# Fitting a minibinder to a bacterial BFN domain

The surface this binder covers is largely nonpolar: an exposed strand edge, the sheet beside it, part of a helix and a loop rich in phenylalanine. It belongs to a bacterial BFN domain-containing protein, and the binder is a 78-residue miniprotein. All structures and changes in binding here are computed, not measured.

Target: MVPLKVLTLVVAGPTQPSVLVLQPVEDSPAGKSRIIPIWVGPTEAAQIGMALEHVKLERPMTHDLFLDALTNLDARIDSVVIYQARGQVFFSHLILSQAGRLISLDARPSDAVSLALRQDAPLYIEEAVLDSASFPFLFRGEQQTEAELAEFKTFLDHISPEDFGGIEGL

Starting binder: SIEEFIIILAALINPDLRPELKEGDVYEFETVDGKPVRIKILRNDEKELLAKIEVDDVWYALVYNVSSGIITLEPRKR

The predicted pose of the binder on its target:
């Protein structure tokens, strides 16, 4: 299993779809980085965004209330594992720990990641899913400005134009 | 593809590339289908990246907040 981090959350508006972009924590020294784009709805994006910004509300929202319930039951989030991709839809396990027992729940990645971020719980993806569902990220951990800019421009030459016209708000 | 657009956005905020993006820089290219794409860097500092992305007859205001990691896109019409 490969550990992931949140690279970014792309928000287009309160009624538009958003994208959660995940990336392996350890980039390959061989110059290959991968990203995993996960589509999320506006409500899910707001929850993830609040977790990323560490927003505290006077009344707990559903995700915060869920974690309060776990804490009061002496449980915590152990990890999130993305285990399957089918087309552009990803599937995850939300793994809880209670008294040394692991409990696996089926969860949408948007919910699982949102909860995990609030508790700094680790995110993982199975290698087969990473290999099949990720996209190459052109830039490595060490900067080679001219060469990396040339690779970036070459990558841009291969992008399909239908992608820009098919989604309201993008 | 939309995934390819997301990869462009991810590249713009890459910590290895973003510091090399200078205010006023313009990146122009055509998609495989011949549609023009233009990216203009408006501001780039330790706190945020501001850019204008033009695709065909639509443009987007991009705001990247470095501390949160959130990209906000606001589509504009001509």
């Amino acid at each position: 299993m490969v550990p992931l981090k949140v690279l970014t959350l792309v928000v287009a508006g309160p009624t538009q779809p958003s994208v959660l972009v995940l990336q392996p924590v350890e980039d390959s020294p061989a110059g290959k980085s991968r990203i995993i784009p996960i589509w999320v709805g506006p409500t899910e994006a707001a929850q993830i965004g609040m977790a990323l910004e560490h927003v505290k509300l006077e009344r707990p929202m559903t995700h915060d209330l869920f974690l309060d319930a776990l804490t009061n039951l002496d449980a915590r989030i152990d990890s999130v594992v993305i285990y399957q991709a089918r087309g552009q839809v990803f599937f995850s396990h939300l793994i809880l720990s209670q008294a040394g027992r692991l409990i696996s729940l089926d969860a949408r990645p948007s919910d699982a990641v949102s909860l995990a971020l609030r508790q700094d719980a680790p995110l993982y993806i199975e290698e087969a899913v990473l290999d099949s569902a990720s996209f190459p990220f052109l830039f490595r951990g060490e900067q080679q400005t001219e060469a990396e800019l040339a690779e970036f421009k070459t990558f841009l030459d291969h992008i399909s134009p239908e992608d820009f016209g098919g989604i309201e708000g993008l | 593809s939309i995934e390819e657009f997301i990869i462009i956005l991810a590249a713009l905020i890459n910590p290895d590339l973003r510091p090399e993006l200078k205010e006023g820089d313009v990146y122009e290219f055509e998609t495989v289908d011949g549609k023009p794409v233009r990216i203009k860097i408006l501001r780039n500092d330790e706190k945020e990246l501001l850019a204008k992305i033009e695709v065909d007859d639509v443009w987007y205001a991009l705001v990247y907040n470095v501390s949160s990691g959130i990209i906000t896109l606001e589509p504009r019409k001509r």

The binder's first helix lies across the target's V19, F135 and F137, while its fifth strand pairs with the target's strand from T8 to V11. Each candidate makes several swaps in the running best and is compared with it. Swaps and numbered positions always refer to the binder.

## The first helix and its following loop

Problem: Is the binder predicted to attach better after E to Q at position 3, F to L at 5, I to V at 6 and E to M at 30?

Solution: No, it is predicted to attach less well, and no reliable pose emerges. The original helix residues rest on the target's F135, L170 and V19. Shrinking positions 5 and 6 may leave those nonpolar surfaces poorly covered.

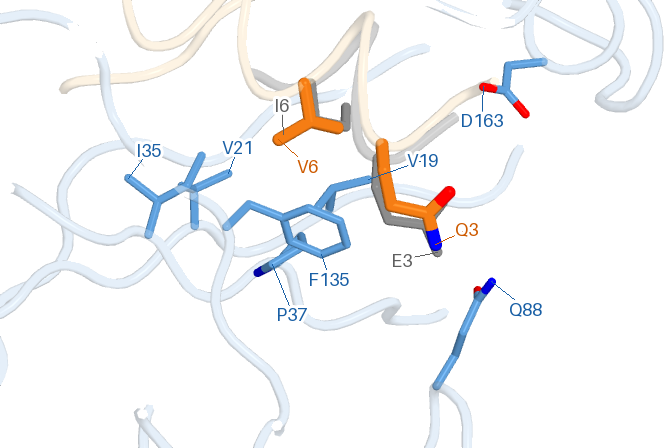
E to Q at 3 and I to V at 6, overlaid on the earlier pose near target V19 and F135, with old side chains gray, new ones orange and target residues blue. Throughout, dashed lines are the polar contacts of just the one model drawn; the text follows the consensus of the predictions, so the two can differ.

Problem: Is the candidate with I to Y at position 7, E to M at 30 and I to V at 70 the better predicted binder?

Solution: No, it is predicted far worse, without a dependable pose. The helix's I7 nestles against the target's I35, F135 and F155, where a bulky, polar-tipped tyrosine may not fit. The two strand swaps could also contribute.

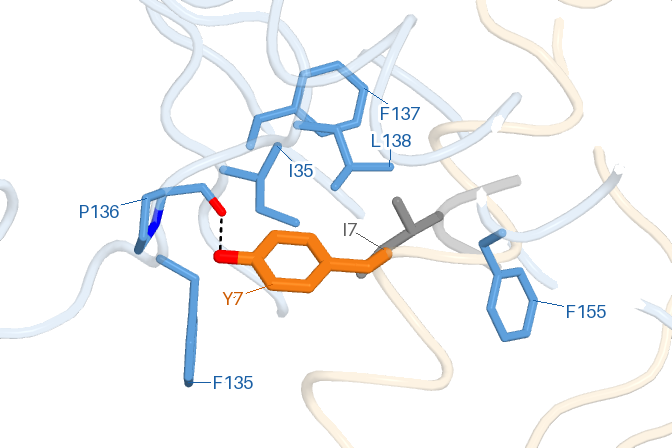
I to Y at 7, beside target I35, F135 and F155.

Problem: If we swap I to V at position 13, N to E at 14, L to F at 17 and T to V at 72, do we lose affinity?

Solution: No, predicted affinity rises sharply, and this becomes the running best. In the loop, the binder's F17 keeps the target's F139 and also reaches L149, plausibly because the ring offers more nonpolar surface. The other swapped positions keep their partners, and no swap can be credited alone.

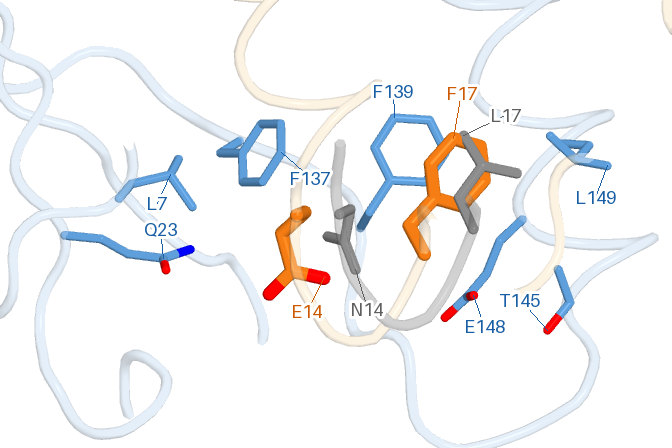
L to F at 17 and N to E at 14, near target F137, F139 and L149.

Problem: What happens to binding with I to F at position 6, E to R at 14 and F to Y at 17?

Solution: It likely drops a long way. The binder's R14 and Y17 both hydrogen-bond to the backbone of target L138, but position 17 gives up packing on F139 and L149. The new bonds may not repay that loss. In the helix, position 6 trades target P37 for V10.

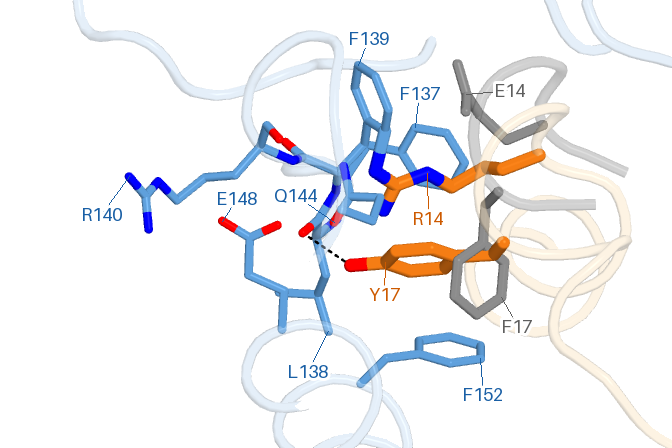
E to R at 14 and F to Y at 17, near target F137, L138 and F139.

Problem: Does the binder attach better after D to G at position 16, F to L at 17 and V to A at 55?

Solution: No, it is predicted to attach about as before, so the running best stands. Leucine at 17 still covers the target's F139 and L149, suggesting that nonpolar bulk matters more here than an aromatic ring. Glycine at 16 only grazes the target's loop.

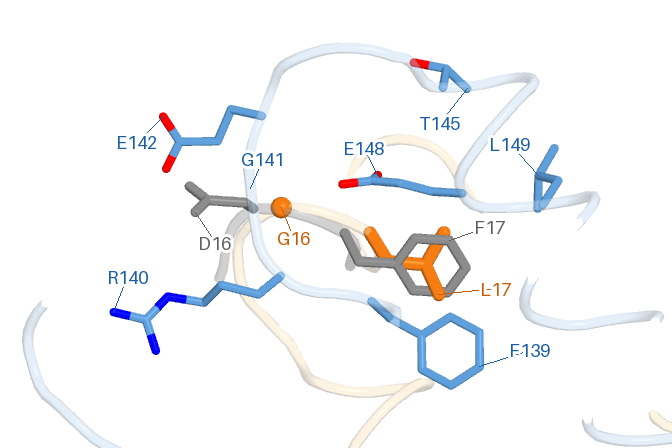
F to L at 17 and D to G at 16, near target F139, G141 and L149.

## The pairing strand

Problem: Do S to E at position 1, A to L at 11, V to L at 37 and I to V at 70 make a better predicted binder?

Solution: No, the prediction is worse. On the pairing strand, valine at 70 keeps target L52 and picks up L9, but loses G49 and E53, perhaps for lack of reach. Position 1 also loses its backbone hydrogen bond to target D163, and position 11 loses F139.

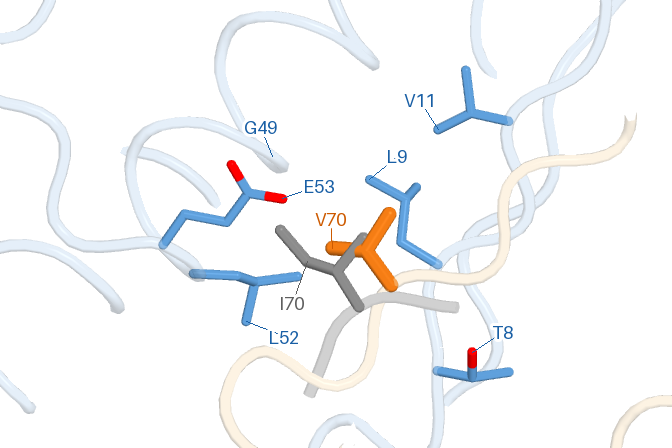
I to V at 70, among target L9, G49, L52 and E53.

Problem: Do D to S at position 16, V to Q at 32 and I to Y at 70 cost affinity?

Solution: Yes, predicted affinity falls steeply, and the pose is uncertain. The binder's I70 fits against the target helix at G49, L52 and E53, where tyrosine may be too large. Glutamine at 32 also replaces a nonpolar loop residue that touched target F164.

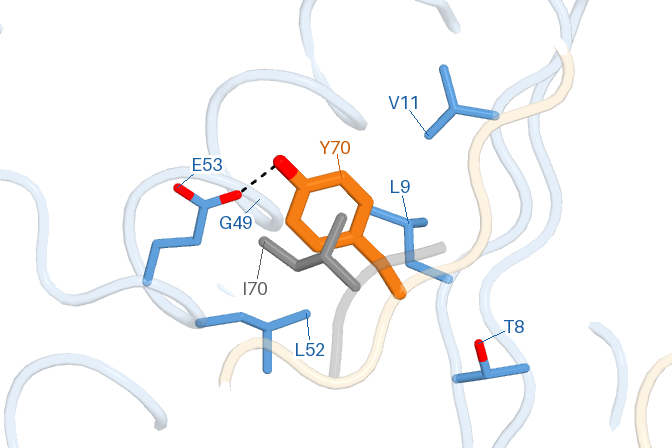
I to Y at 70, facing target G49, L52 and E53.

Problem: What happens to binding with E to K at position 3, V to A at 26 and I to T at 71?

Solution: It likely stays put, and the running best is unchanged. Although the pose shifts, threonine at 71 preserves the backbone pairing with target L9 and V11, touches V10 and adds hydrogen bonding to T8. Like isoleucine, it branches close to the backbone, which suits a strand. Lysine at 3 still lies on target F135.

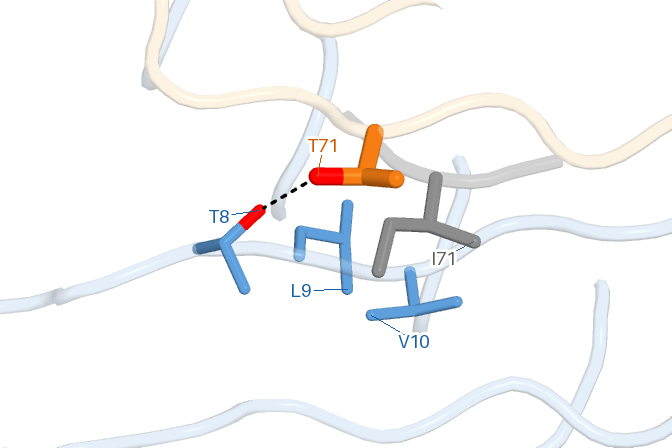
I to T at 71, alongside target T8, L9 and V10.

## The two ends of the first helix

Problem: Does the binder attach better after I to V at position 2, A to G at 10, E to P at 14 and D to N at 16?

Solution: No, it is predicted to attach far less well, in a shifted pose. Position 2 leaves target W39, glycine at 10 leaves I35 and F137, and proline at 14 leaves F137 too, though asparagine at 16 now reaches it. Glycine may also loosen the helix.

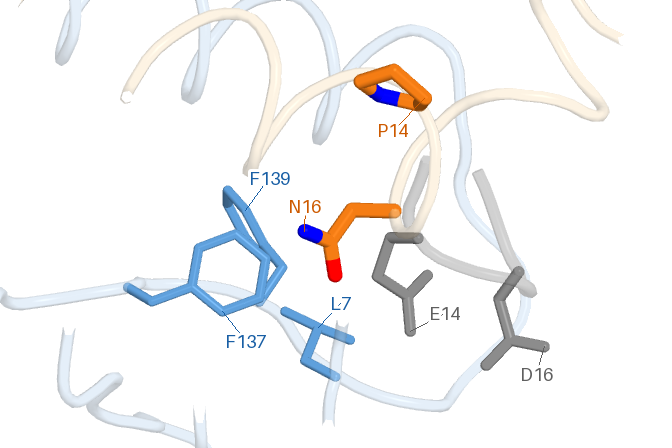
D to N at 16 and E to P at 14 near target L7, F137 and F139, with the old binder overlaid on the new pose.

Problem: Is the candidate with I to L at position 2, P to V at 15, F to T at 17 and V to A at 26 predicted to be better?

Solution: No, it is predicted much worse, and the pose moves. Leucine at 2 still meets target W39, but threonine at 17 loses F139 and L149. It is probably too short and polar for that patch.

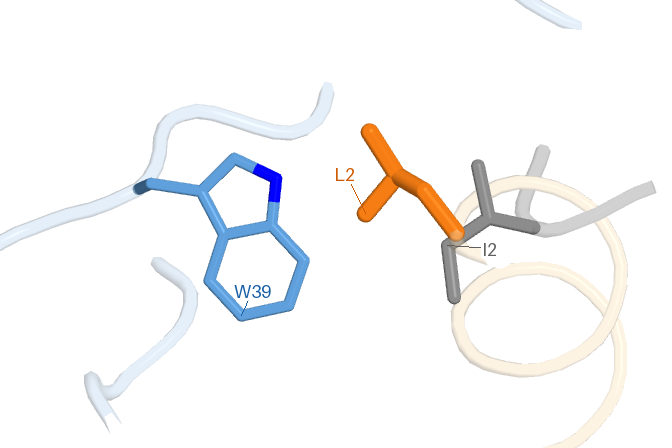
I to L at 2 beside target W39, with the old binder overlaid on the new pose.

## The strand edge and the helix beside it

Problem: If we swap I to E at position 2, E to F at 20 and G to R at 69, do we lose affinity?

Solution: No, we gain predicted affinity, and this is the new running best. The pose shifts, and arginine at 69 keeps glycine's backbone bonds to target T8 and L9 while adding a hydrogen bond to the backbone of V6. That may anchor the strand's end, though the swap is not tested alone. The binder's E2 and F20 only brush target W39 and E142, respectively.

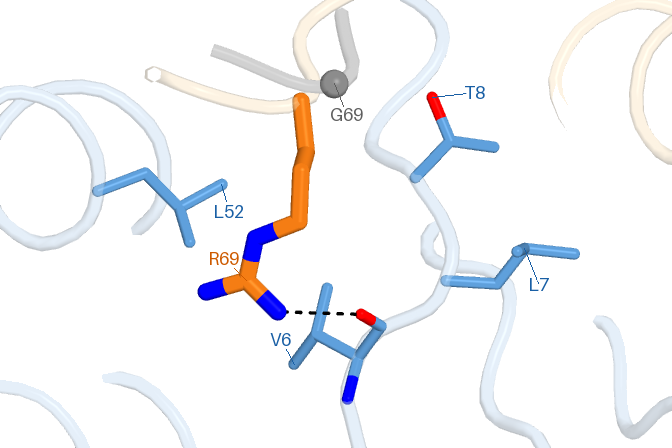
G to R at 69, near target V6, L7 and T8.

Problem: What happens to binding with A to E at position 10, F to Y at 20, E to Q at 28 and I to L at 71?

Solution: It likely falls sharply, with no trustworthy pose. The helix's A10 sits close to target L7, V21, I35 and F137, an unwelcoming place for a charge. Leucine at 71 may also suit the pairing strand less than isoleucine does.

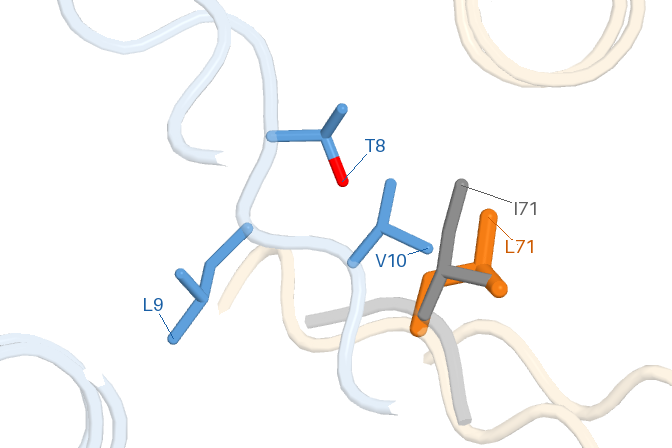
I to L at 71, overlaid on the earlier pose beside target T8, L9 and V10.

Problem: Does the binder attach better after E to D at position 2, A to Q at 11, F to P at 29 and Y to V at 64?

Solution: No, predicted attachment is far weaker. Glutamine at 11 still touches target F137, but the pose shifts, the binder's R69 loses its pairing with target L9, and position 73 leaves V10. Proline at 29, within the binder's first strand, might disturb the fold from a distance.

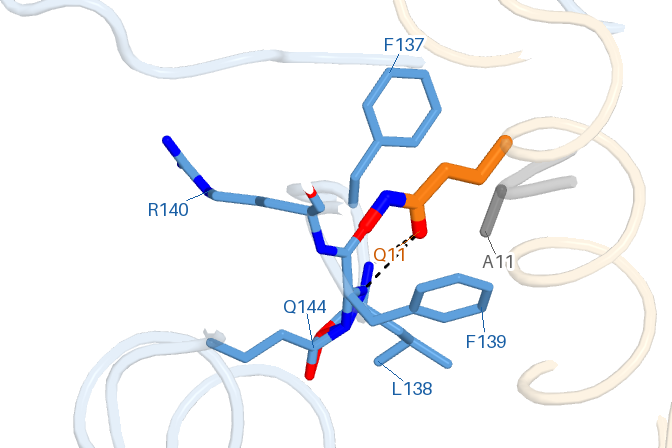
A to Q at 11, near target F137 and F139.

Problem: Do E to D at position 3, V to I at 13, F to R at 17 and L to Y at 73 make a better predicted binder?

Solution: No, it is predicted far worse and sits differently. Tyrosine at 73 loses leucine's backbone pairing with target V11 and only skims V10. Positions 3, 13 and 17 lose target F135, T8 and F139, respectively. With both helix and strand affected, the cause is hard to place.

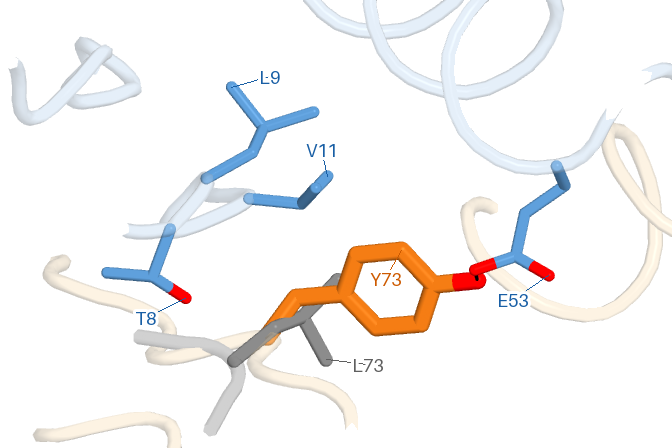
L to Y at 73 near target L9 and V11, with the old binder overlaid on the new pose.

Problem: Do E to R at position 3, A to K at 10, D to L at 16 and R to M at 69 cost affinity?

Solution: Yes, predicted affinity falls heavily, and no clear pose remains. Methionine cannot supply arginine's side-chain hydrogen bond to target V6, and lysine at 10 puts a long, charged group in nonpolar surroundings.

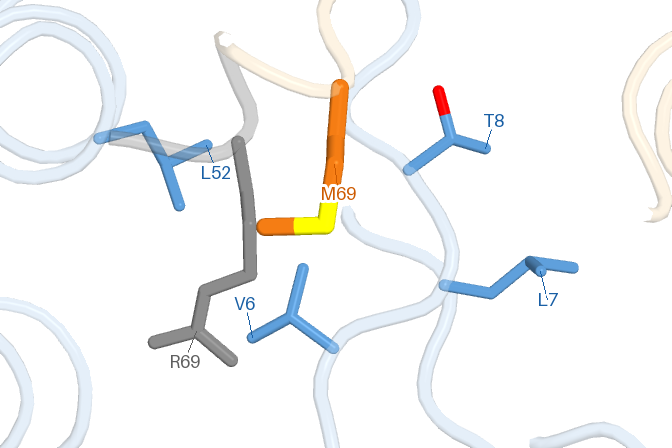
R to M at 69, near target V6, L7 and T8.

Problem: What happens to binding with I to L at position 7, A to E at 10, D to N at 25 and Y to A at 64?

Solution: It likely goes far down, again without a reliable pose. Position 7 changes shape against target F135, and position 64 loses a ring that grazed L7 and T8. Every candidate with a charge at 10 fares badly, though always alongside other swaps.

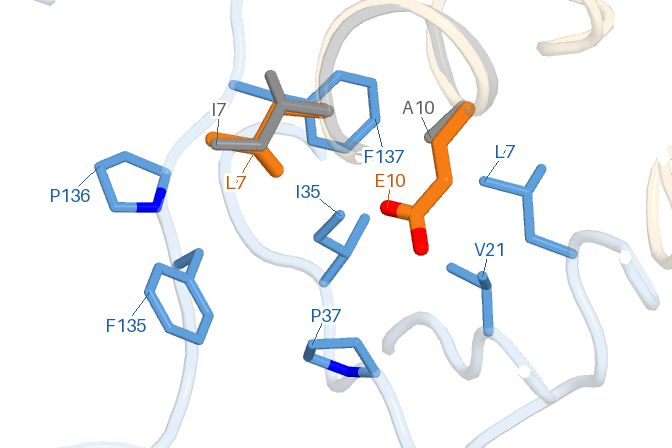
A to E at 10 and I to L at 7, overlaid on the earlier pose near target V21, I35, F135 and F137.

## The whole interface

The overall best carries V13, E14, F17 and V72 from the third candidate, plus E2, F20 and R69 from the eleventh. It is predicted to bind far better than the start, with a confidently modelled interface in which the binder's E14 also hydrogen-bonds to target Q23.

Final binder: SEEEFIIILAALVEPDFRPFLKEGDVYEFETVDGKPVRIKILRNDEKELLAKIEVDDVWYALVYNVSSRIIVLEPRKR

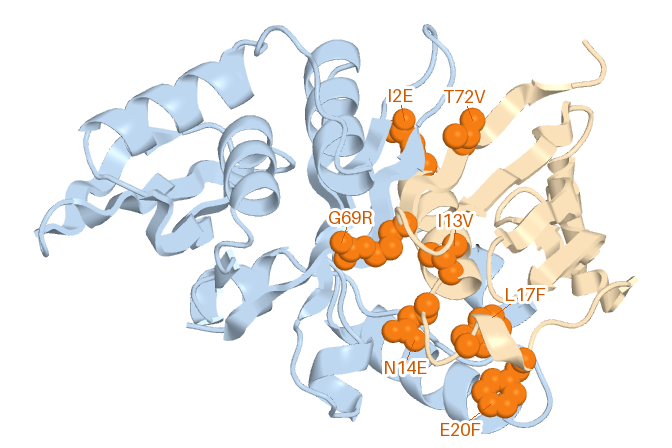
The final complex, with the target pale blue, the binder pale orange and side chains that differ from the start as orange spheres.

The predictions favor a binder strand that pairs with target L9 and V11. Along it, they favor arginine at 69 reaching target V6, isoleucine at 70 against the target helix, isoleucine or threonine at 71, and leucine at 73 over target V10.

On the helix side, they favor aliphatic residues at 6, 7, 9 and 13, covering target V19, F135, V10 and T8, with small alanines at 10 and 11. In the loop, glutamate at 14 suits target Q23 and F137, while phenylalanine or leucine at 17 covers F139.

Since swaps come in groups, the cautions are inferences: avoid charge or glycine at 10, polar side chains at 17, tyrosine at 7, 70 or 73, and proline within the binder's strands.